# Shaping a nanobody against a Clostridium GOLD domain-containing protein

Our starting design is a 120-residue nanobody, modelled with its CDR3 loop lying along a strand of the target, a GOLD domain-containing protein from Clostridium.

The target: MRGKSLIILFMGILLSLSGCSKDNNEKMNQGNTINYEAKVESKENLPTSVDLSEFNITKSEDEISGVMFMPRDTRDSWELRFEKFRGTHTMSKLKLDKEQSVKLQYSSKIESGKLVFLILDKGGNILKFVEGSKEEIVELTAPEVGEYTLKVVGDEATGGEVVVKFK

The starting nanobody: QVQLQESGGGSVQAGGSLRLSCVASGSNLDIIISDWYRQAPGKQRELVAGILSGGTTDYGDFVKGRFTISRDNAKNTVYLQMDSLKPEDTAVYYCAALVYTSEREYDFYWGHGTQVTVSS

Backbone model:
């Protein structure tokens, strides 16, 4: 039995992290559109503005502090809308064989805060990531047979919409 | 559990045509993606063509308009029409399917393969 459409609303304020608005990200982004995505390492070393050590990205269950957090799924797409989002949300799990490829159309926008989309392997290694508001095609060729998890992490993200679908 | 069975392979001279079929059977036929892959001796398996449940198709760059993937949902069958065949198309062709199993969960299956041989 799988009850997956669970939305958890939290009353408390978690943190205030609004100090780092002037950003080295703009400098890093100007030079090369692929530099930040070419490096795939363990979760702590990614060039992302989200501090992933503050989140339990390997846990399957959602851990959400949010306002109007509204996931909506179909057989071939996963949508998420929110007014506020802090935490983790599992979009999908794909059990793939070695060498199988899938393409995903990813689109997201947020008004403020931070958001990252992750593809994790079974061991919790980050194979792909997309940060911030973006539209792109994400391709995964499975290096090993196993379960791959599509996940979003929000850090005080506001006014957001995420859509992921098979292409 | 899903089983995939290819047919239609064989030998043909360069410039010829073949039509491959892949029939899906089993307890869960909620297929999201149907693909054809191929593997030539000594090479890695590579995607030839794919079709989504909604009908959108994609092809490997080497196809260059020579192959067409299509589907008959009533028969749970996916086809690969291969025209203008070249000796480098010689390979074992595999069908594959990504199947929706439960909320946000998907499983992948391979067929057994069918040999295509294109002679000069």

Numbering runs sequentially along each chain, not by an antibody scheme. Every structure and every change in binding here is a computed prediction, unconfirmed by measurement.

In CDR3, the backbones of Arg104, Tyr106 and Phe108 pair with the target's Lys93 and Lys95. Arg104 also forms a salt bridge with the target's Asp73, while Tyr106 nestles among its Arg75, Trp78, Leu94 and Phe166. CDR1 reaches the target's Arg75 and Phe166, CDR2 its Lys103, Phe166 and Lys167, and the framework its Asp97 and Ser101.

Each step mutates the current lead, the best design so far, and is compared with it.

## Step 1: Positions 52 and 102

Aspartate in place of Leu52, with threonine in place of Ser102, is predicted to weaken binding sharply. Leu52, in CDR2, rests against the target's Phe166 and Lys167, while Ser102, in CDR3, has no lasting contact. The variant cannot be placed reliably. A charge probably suits that aromatic surface poorly, but the mutations are not separated.

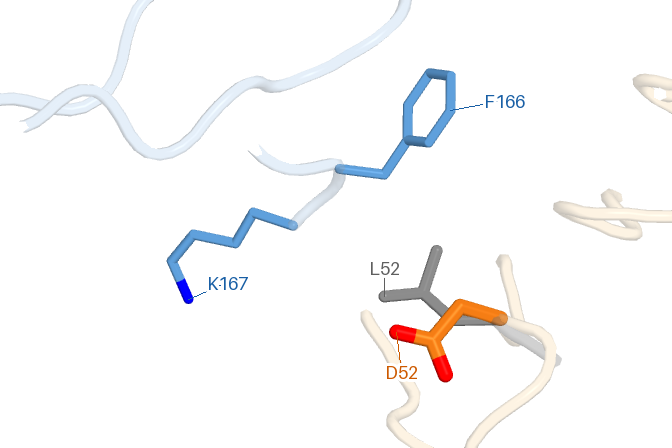
Aspartate in place of Leu52, with the variant laid onto the earlier pose by the target's Phe166 and Lys167; the old side chain is gray, the new orange and the target's residues blue. These views use one predicted model apiece and draw its polar contacts as dashes; the discussion ignores those that don't recur across predictions.

## Step 2: Positions 106 and 108

If phenylalanine in place of Tyr106 and tyrosine in place of Phe108 are tested together, they should come out far behind the current lead. No dependable pose emerges. Tyr106 hydrogen-bonds to the target's Trp78 and Arg75 backbone, and phenylalanine lacks the hydroxyl for that. This may be the cost, although the other mutation adds a hydroxyl near the target's Asp97 and Gln100.

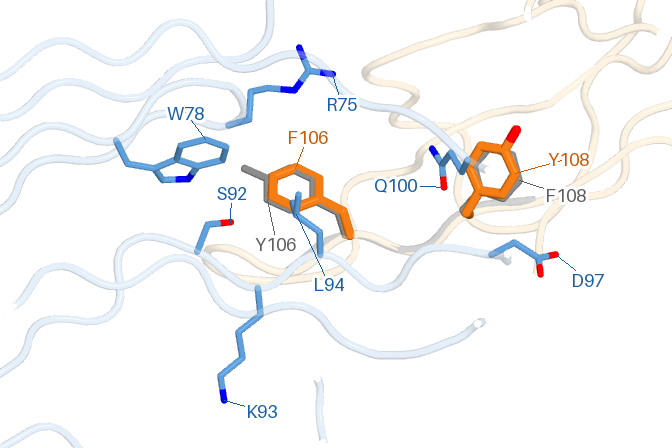
Phenylalanine in place of Tyr106 and tyrosine in place of Phe108, with the target's Arg75, Trp78, Leu94, Asp97 and Gln100.

## Step 3: Positions 100 and 103

For leucine in place of Tyr100 and tyrosine in place of Glu103, the model points to improved binding. In CDR3, Leu100 keeps the contact with the target's Arg75. Glu103 holds a negative charge near the target's Asp73, whereas Tyr103 hydrogen-bonds to it. Trading repulsion for a bond is a plausible reason, though either mutation may contribute. Both enter the current lead.

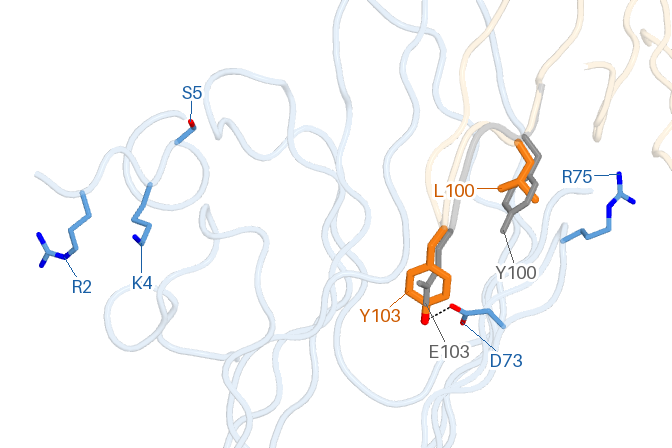
Tyrosine in place of Glu103 and leucine in place of Tyr100, with the target's Asp73 and Arg75.

## Step 4: Positions 33 and 104

In silico, threonine in place of Ile33 and histidine in place of Arg104 should lower affinity greatly. The smaller, more polar Thr33 loses CDR1's Ile33 contact with the target's Phe166. His104 still pairs with the strand and hydrogen-bonds to the target's Asp73, but the salt bridge is gone, as expected of a mostly neutral side chain. Either loss could matter.

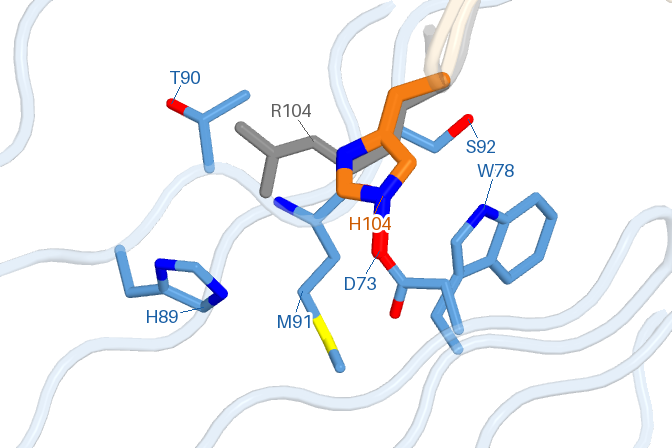
Histidine in place of Arg104, with the target's Asp73, Trp78, Met91 and Ser92.

## Step 5: Positions 52 and 108

With glutamate in place of Leu52 and tyrosine in place of Phe108, predicted affinity decreases. The pose shifts. Glu52 keeps the target's Lys167 but leaves Phe166, and its charge now lies near the target's Asp76, a likely repulsion. Tyr108 retains the backbone pairing but loses the target's Leu96. In the framework, Arg45 gives up its salt bridge to the target's Glu99.

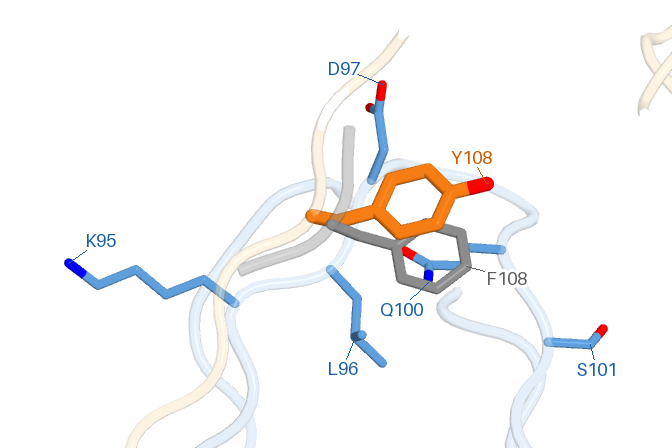
Tyrosine in place of Phe108, with the target's Lys95, Leu96, Asp97 and Gln100.

## Step 6: Positions 30 and 104

Our screen predicts much weaker binding for serine in place of Asp30 with glycine in place of Arg104. Each mutation removes a salt bridge: CDR1's Asp30 pairs with the target's Arg75, and Arg104 with its Asp73. The model finds no convincing arrangement, so we cannot apportion the loss.

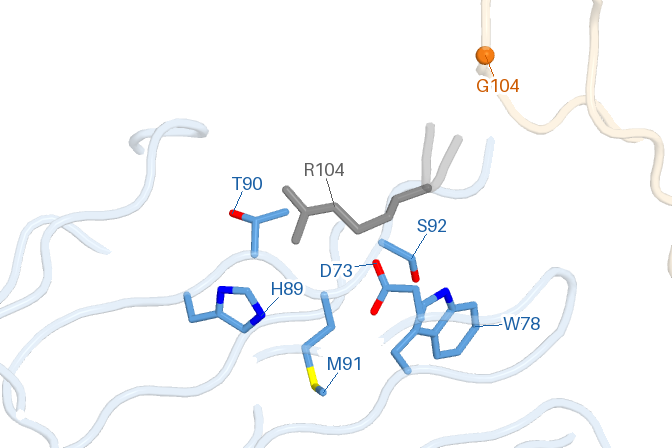
Glycine in place of Arg104, with the variant laid onto the earlier pose by the target's Asp73, Trp78 and Thr90.

## Step 7: Positions 30 and 35

Put tyrosine in place of both Asp30 and Asp35, and the design should finish behind the current lead. Tyr30 leans on the target's Arg75 but cannot form the salt bridge. Asp35 only grazes the target's Ser101, and Tyr35 likewise just brushes Gln100 to Val102. The added bulk apparently buys little, and the binder's Ser53 and Arg45 also lose polar contacts.

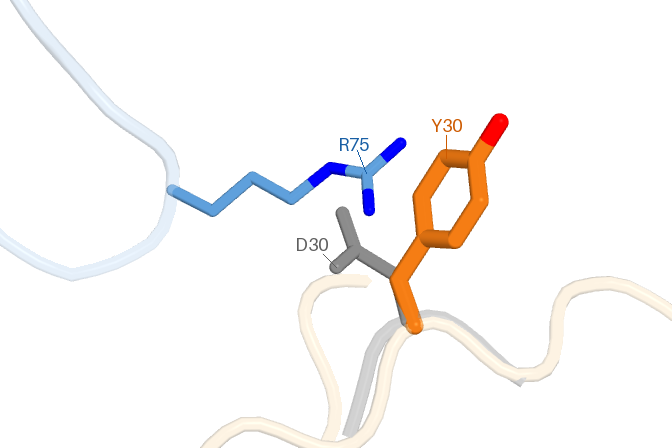
Tyrosine in place of Asp30, with the old binder laid onto the new pose by the target's Arg75.

## Step 8: Positions 30 and 58

The model's verdict on lysine in place of Asp30 and glutamine in place of Asp58 is impaired binding. Lys30 touches the target's Arg75, but sets positive against positive where there was a salt bridge. In CDR2, Gln58 reduces the salt bridge with the target's Lys103 to a hydrogen bond. Both basic sites seem to prefer an acidic partner.

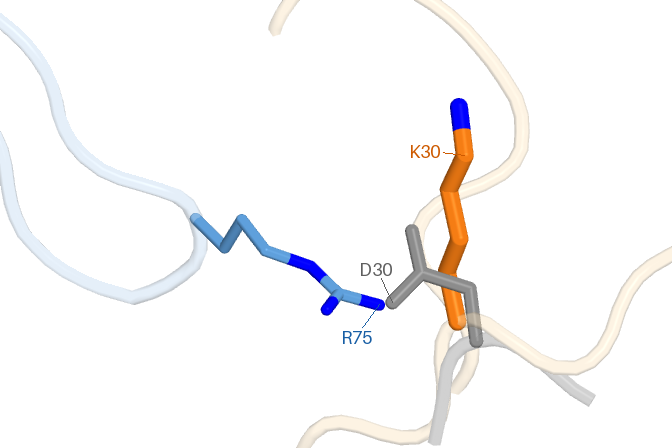
Lysine in place of Asp30, with the target's Arg75.

## Step 9: Positions 100 and 103

Phenylalanine in place of Leu100, with proline in place of Tyr103, should lower affinity in silico. Phe100 still meets the target's Arg75, but Pro103 has no hydrogen-bond donor and loses the target's Asp73. Proline may also constrain the loop. Since neither residue is acidic, removing the original repulsion may be only part of what Tyr103 offers.

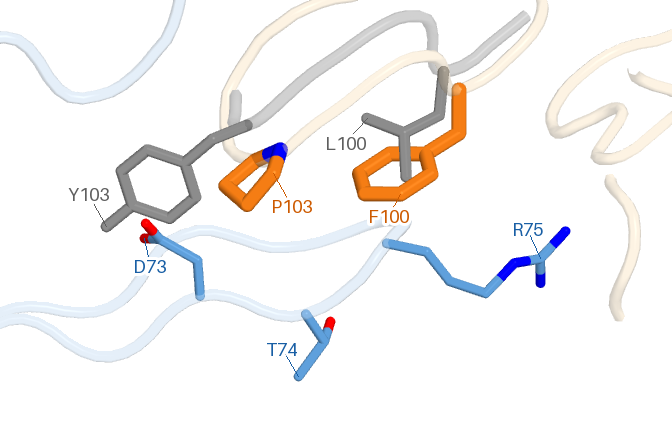
Phenylalanine in place of Leu100 and proline in place of Tyr103, with the target's Asp73, Thr74 and Arg75.

## Step 10: Positions 100 and 104

With arginine in place of Leu100 and glycine in place of Arg104, computed affinity falls steeply. Arg100 keeps touching the target's Arg75, despite their like charges. Gly104 holds nothing steadily, losing both the salt bridge and the backbone pairing, and neighboring Tyr103 lets go of the target's Asp73. Arg104 may therefore steady this whole stretch of loop.

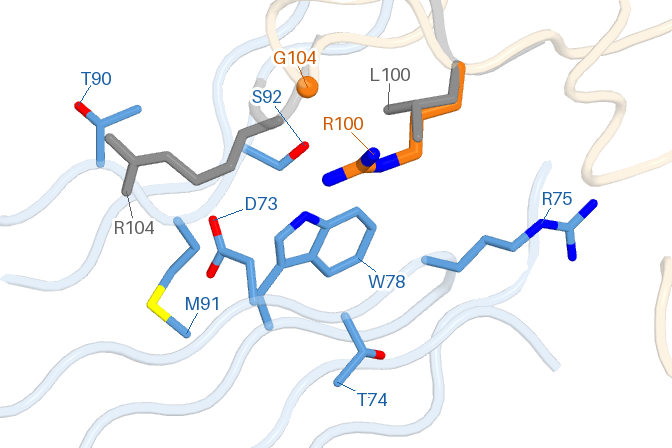
Glycine in place of Arg104 and arginine in place of Leu100, with the target's Asp73, Arg75, Trp78 and Ser92.

## Step 11: Positions 32 and 104

Tyrosine in place of Ile32, with glutamate in place of Arg104, is predicted to weaken binding severely. The model offers no trustworthy pose. Glutamate would put a negative charge beside the target's Asp73, and tyrosine may crowd the spot where CDR1's Ile32 fits against the target's Arg75, Asp76 and Phe166.

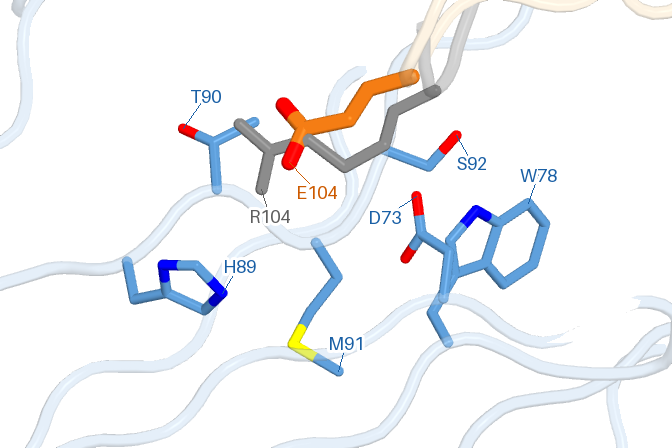
Glutamate in place of Arg104, with the target's Asp73, Trp78, His89 and Thr90.

## Step 12: Positions 104 and 105

If glycine in place of Arg104 and isoleucine in place of Glu105 are tested, they should trail the current lead by a long way. Glu105 lies against the target's Lys93, and Ile105 against its Lys95 instead. Gly104 again disengages, and Tyr103 again loses the target's Asp73. The repetition with a different companion mutation casts suspicion on the glycine.

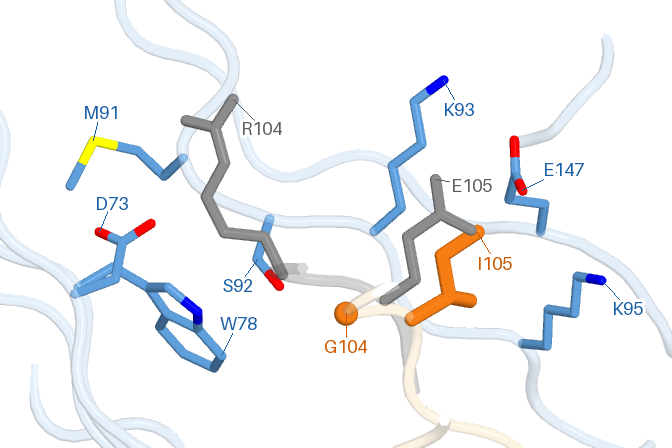
Glycine in place of Arg104 and isoleucine in place of Glu105, with the target's Asp73, Lys93, Lys95 and Glu147.

## Step 13: Positions 107 and 109

For glutamate in place of Asp107 and tryptophan in place of Tyr109, the model indicates improved binding. The longer Glu107 keeps an acid against the target's Lys95. Tyr109 skims the target's Gln100, while Trp109 has no persistent contact. Elsewhere, Arg104 gains the target's Met91, and the Arg45 backbone bonds to its Glu99. The mutated residues' own contacts do not explain the gain. Both mutations join the current lead.

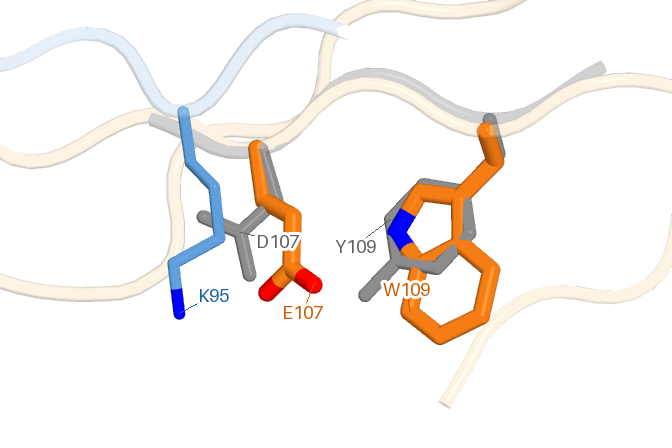
Glutamate in place of Asp107 and tryptophan in place of Tyr109, with the target's Lys95.

## Step 14: Positions 104 and 107

In silico, glycine in place of Arg104 and aspartate in place of Glu107 should cut affinity substantially. Asp107 still touches the target's Lys95, but Gly104 loses its hold and the pose moves. Tyr103 parts from the target's Asp73, and Tyr106 loses its hydrogen bonds to the target's Trp78 and Lys93. The disruption seems to spread along CDR3.

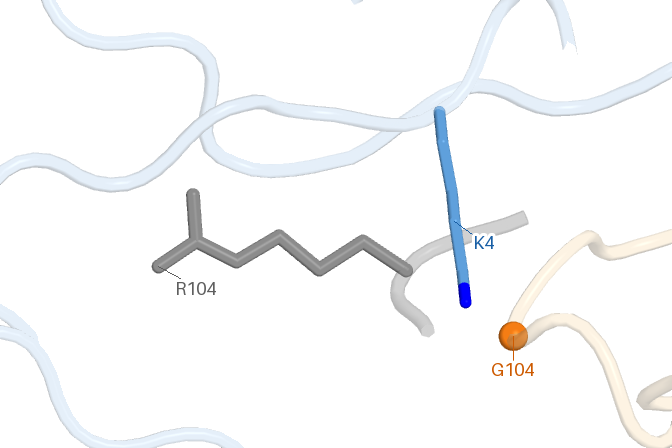
Glycine in place of Arg104, with the old binder laid onto the new pose and the target's Lys4 drawn.

## Step 15: Positions 32 and 104

With leucine in place of Ile32 and serine in place of Arg104, expected affinity drops markedly. Leu32 keeps the target's Arg75 and Phe166. Ser104, short and uncharged, finds no stable partner. As the pose shifts, Tyr103 loses the target's Asp73 and Tyr106 its pairing with Lys93. A new salt bridge from Glu105 to the target's Lys95 apparently cannot compensate.

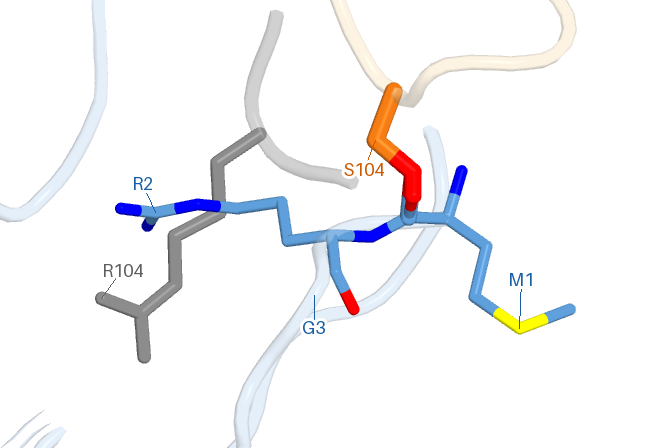
Serine in place of Arg104, with the old binder laid onto the new pose and the target's Met1, Arg2 and Gly3 drawn.

## Step 16: Positions 96 and 107

Serine in place of Ala96, with aspartate in place of Glu107, is predicted to strengthen binding. At the base of CDR3, Ala96 has no regular contact, and Ser96 only brushes the target's Gln100. Asp107 stays against the target's Lys95. The pose shifts: Phe108 trades its backbone bond with that lysine for packing, and the framework's Gln44 reaches the target's Glu99. These contacts give no clear cause. Both mutations are kept in the current lead, restoring the original Asp107.

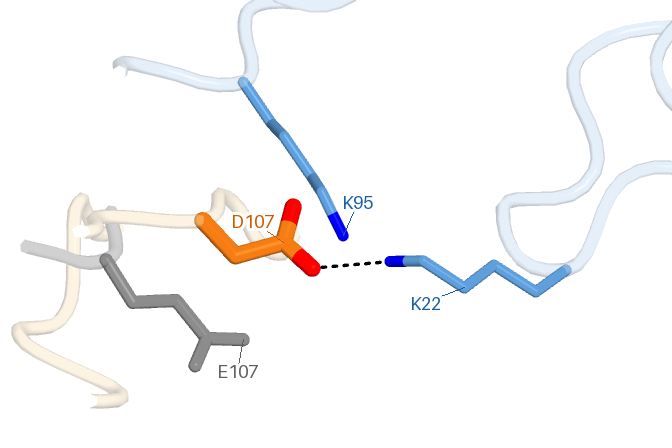
Aspartate in place of Glu107, with the target's Lys22 and Lys95.

## Step 17: Positions 100 and 106

Should isoleucine in place of Leu100 and tryptophan in place of Tyr106 be tested, we expect them far behind the current lead. No reliable complex forms in the model. Isoleucine is a modest change beside the target's Arg75. Tryptophan seems the likelier cause, being bulkier and lacking the hydroxyl for the site by the target's Trp78, Leu94 and Phe166.

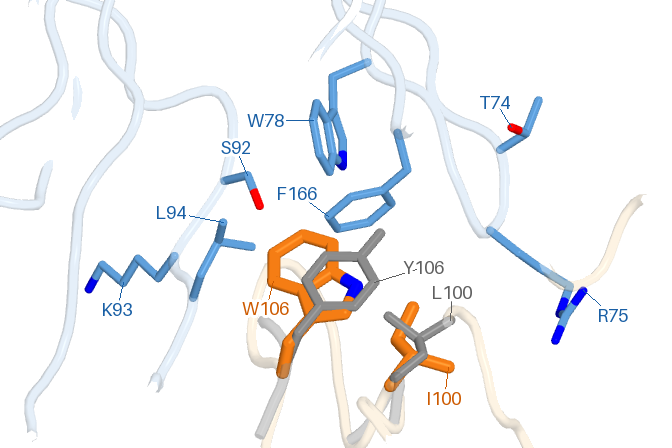
Tryptophan in place of Tyr106 and isoleucine in place of Leu100, with the variant laid onto the earlier pose by the target's Arg75, Trp78, Leu94 and Phe166.

## Step 18: Positions 31 and 52

For tyrosine in place of Ile31 and aspartate in place of Leu52, the model reports badly impaired binding. The pose is left uncertain. CDR1's Ile31 makes only glancing contact with the target's Arg75, whereas Leu52 covers its Phe166 and Lys167. An acid at position 52 is again suspect, though the tyrosine may share the blame.

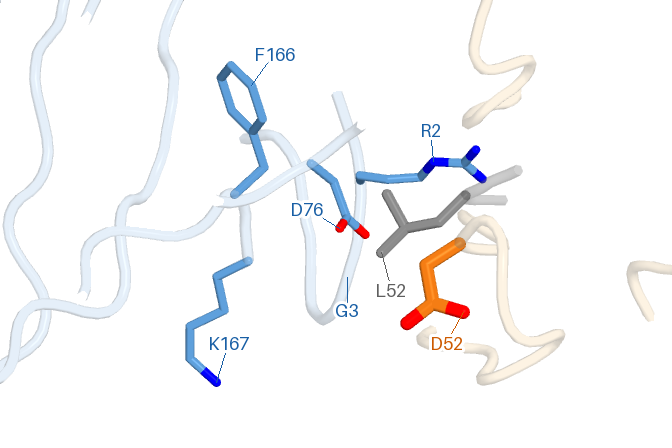
Aspartate in place of Leu52, with the target's Asp76, Phe166 and Lys167.

## What the predictions favor

The best design overall comes from step 16: QVQLQESGGGSVQAGGSLRLSCVASGSNLDIIISDWYRQAPGKQRELVAGILSGGTTDYGDFVKGRFTISRDNAKNTVYLQMDSLKPEDTAVYYCSALVLTSYREYDFWWGHGTQVTVSS

It differs from the start by Ser96, Leu100, Tyr103 and Trp109, and is predicted to bind far better, with a confidently modelled interface.

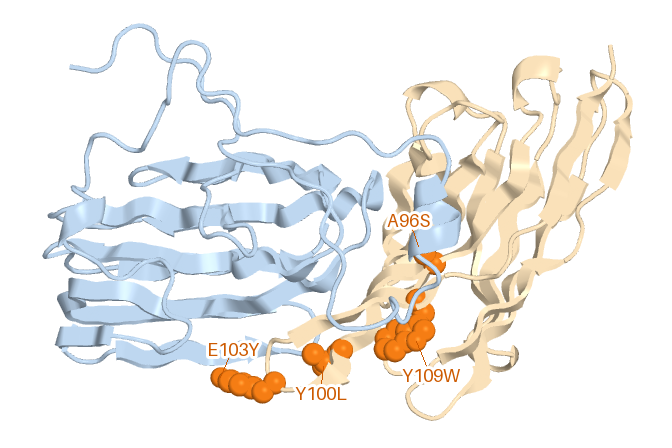
The whole final complex, with the target pale blue, the binder pale orange and the side chains that differ from the start as orange spheres.

Because mutations come in pairs, the preferences are inferences. Above all, the predictions favor a CDR3 paired with the target's strand at Lys93 and Lys95. Position 104 wants arginine's reach and charge for the target's Asp73; every variant replacing it fares far worse. Position 106 wants tyrosine's ring and hydroxyl beside the target's Trp78, and position 103 a neutral hydrogen-bond donor.

Around this core, they favor hydrophobic side chains at binder positions 32, 33, 52 and 98 against the target's Phe166, leucine at 100 against its Arg75, and phenylalanine at 108 by its Leu96. Aspartates at 30 and 58 answer the target's Arg75 and Lys103, and either acid at 107 can lie against its Lys95. The binder's framework residues Tyr37, Gln44, Arg45 and Trp110 hold the target from Asp97 to Ser101. Ser96 and Trp109 accompany predicted gains without a clear structural reason.

The things to avoid are acids at binder positions 52, 103 and 104, a small residue at 104, a different aromatic at 106, and the loss of the negative charge at 30.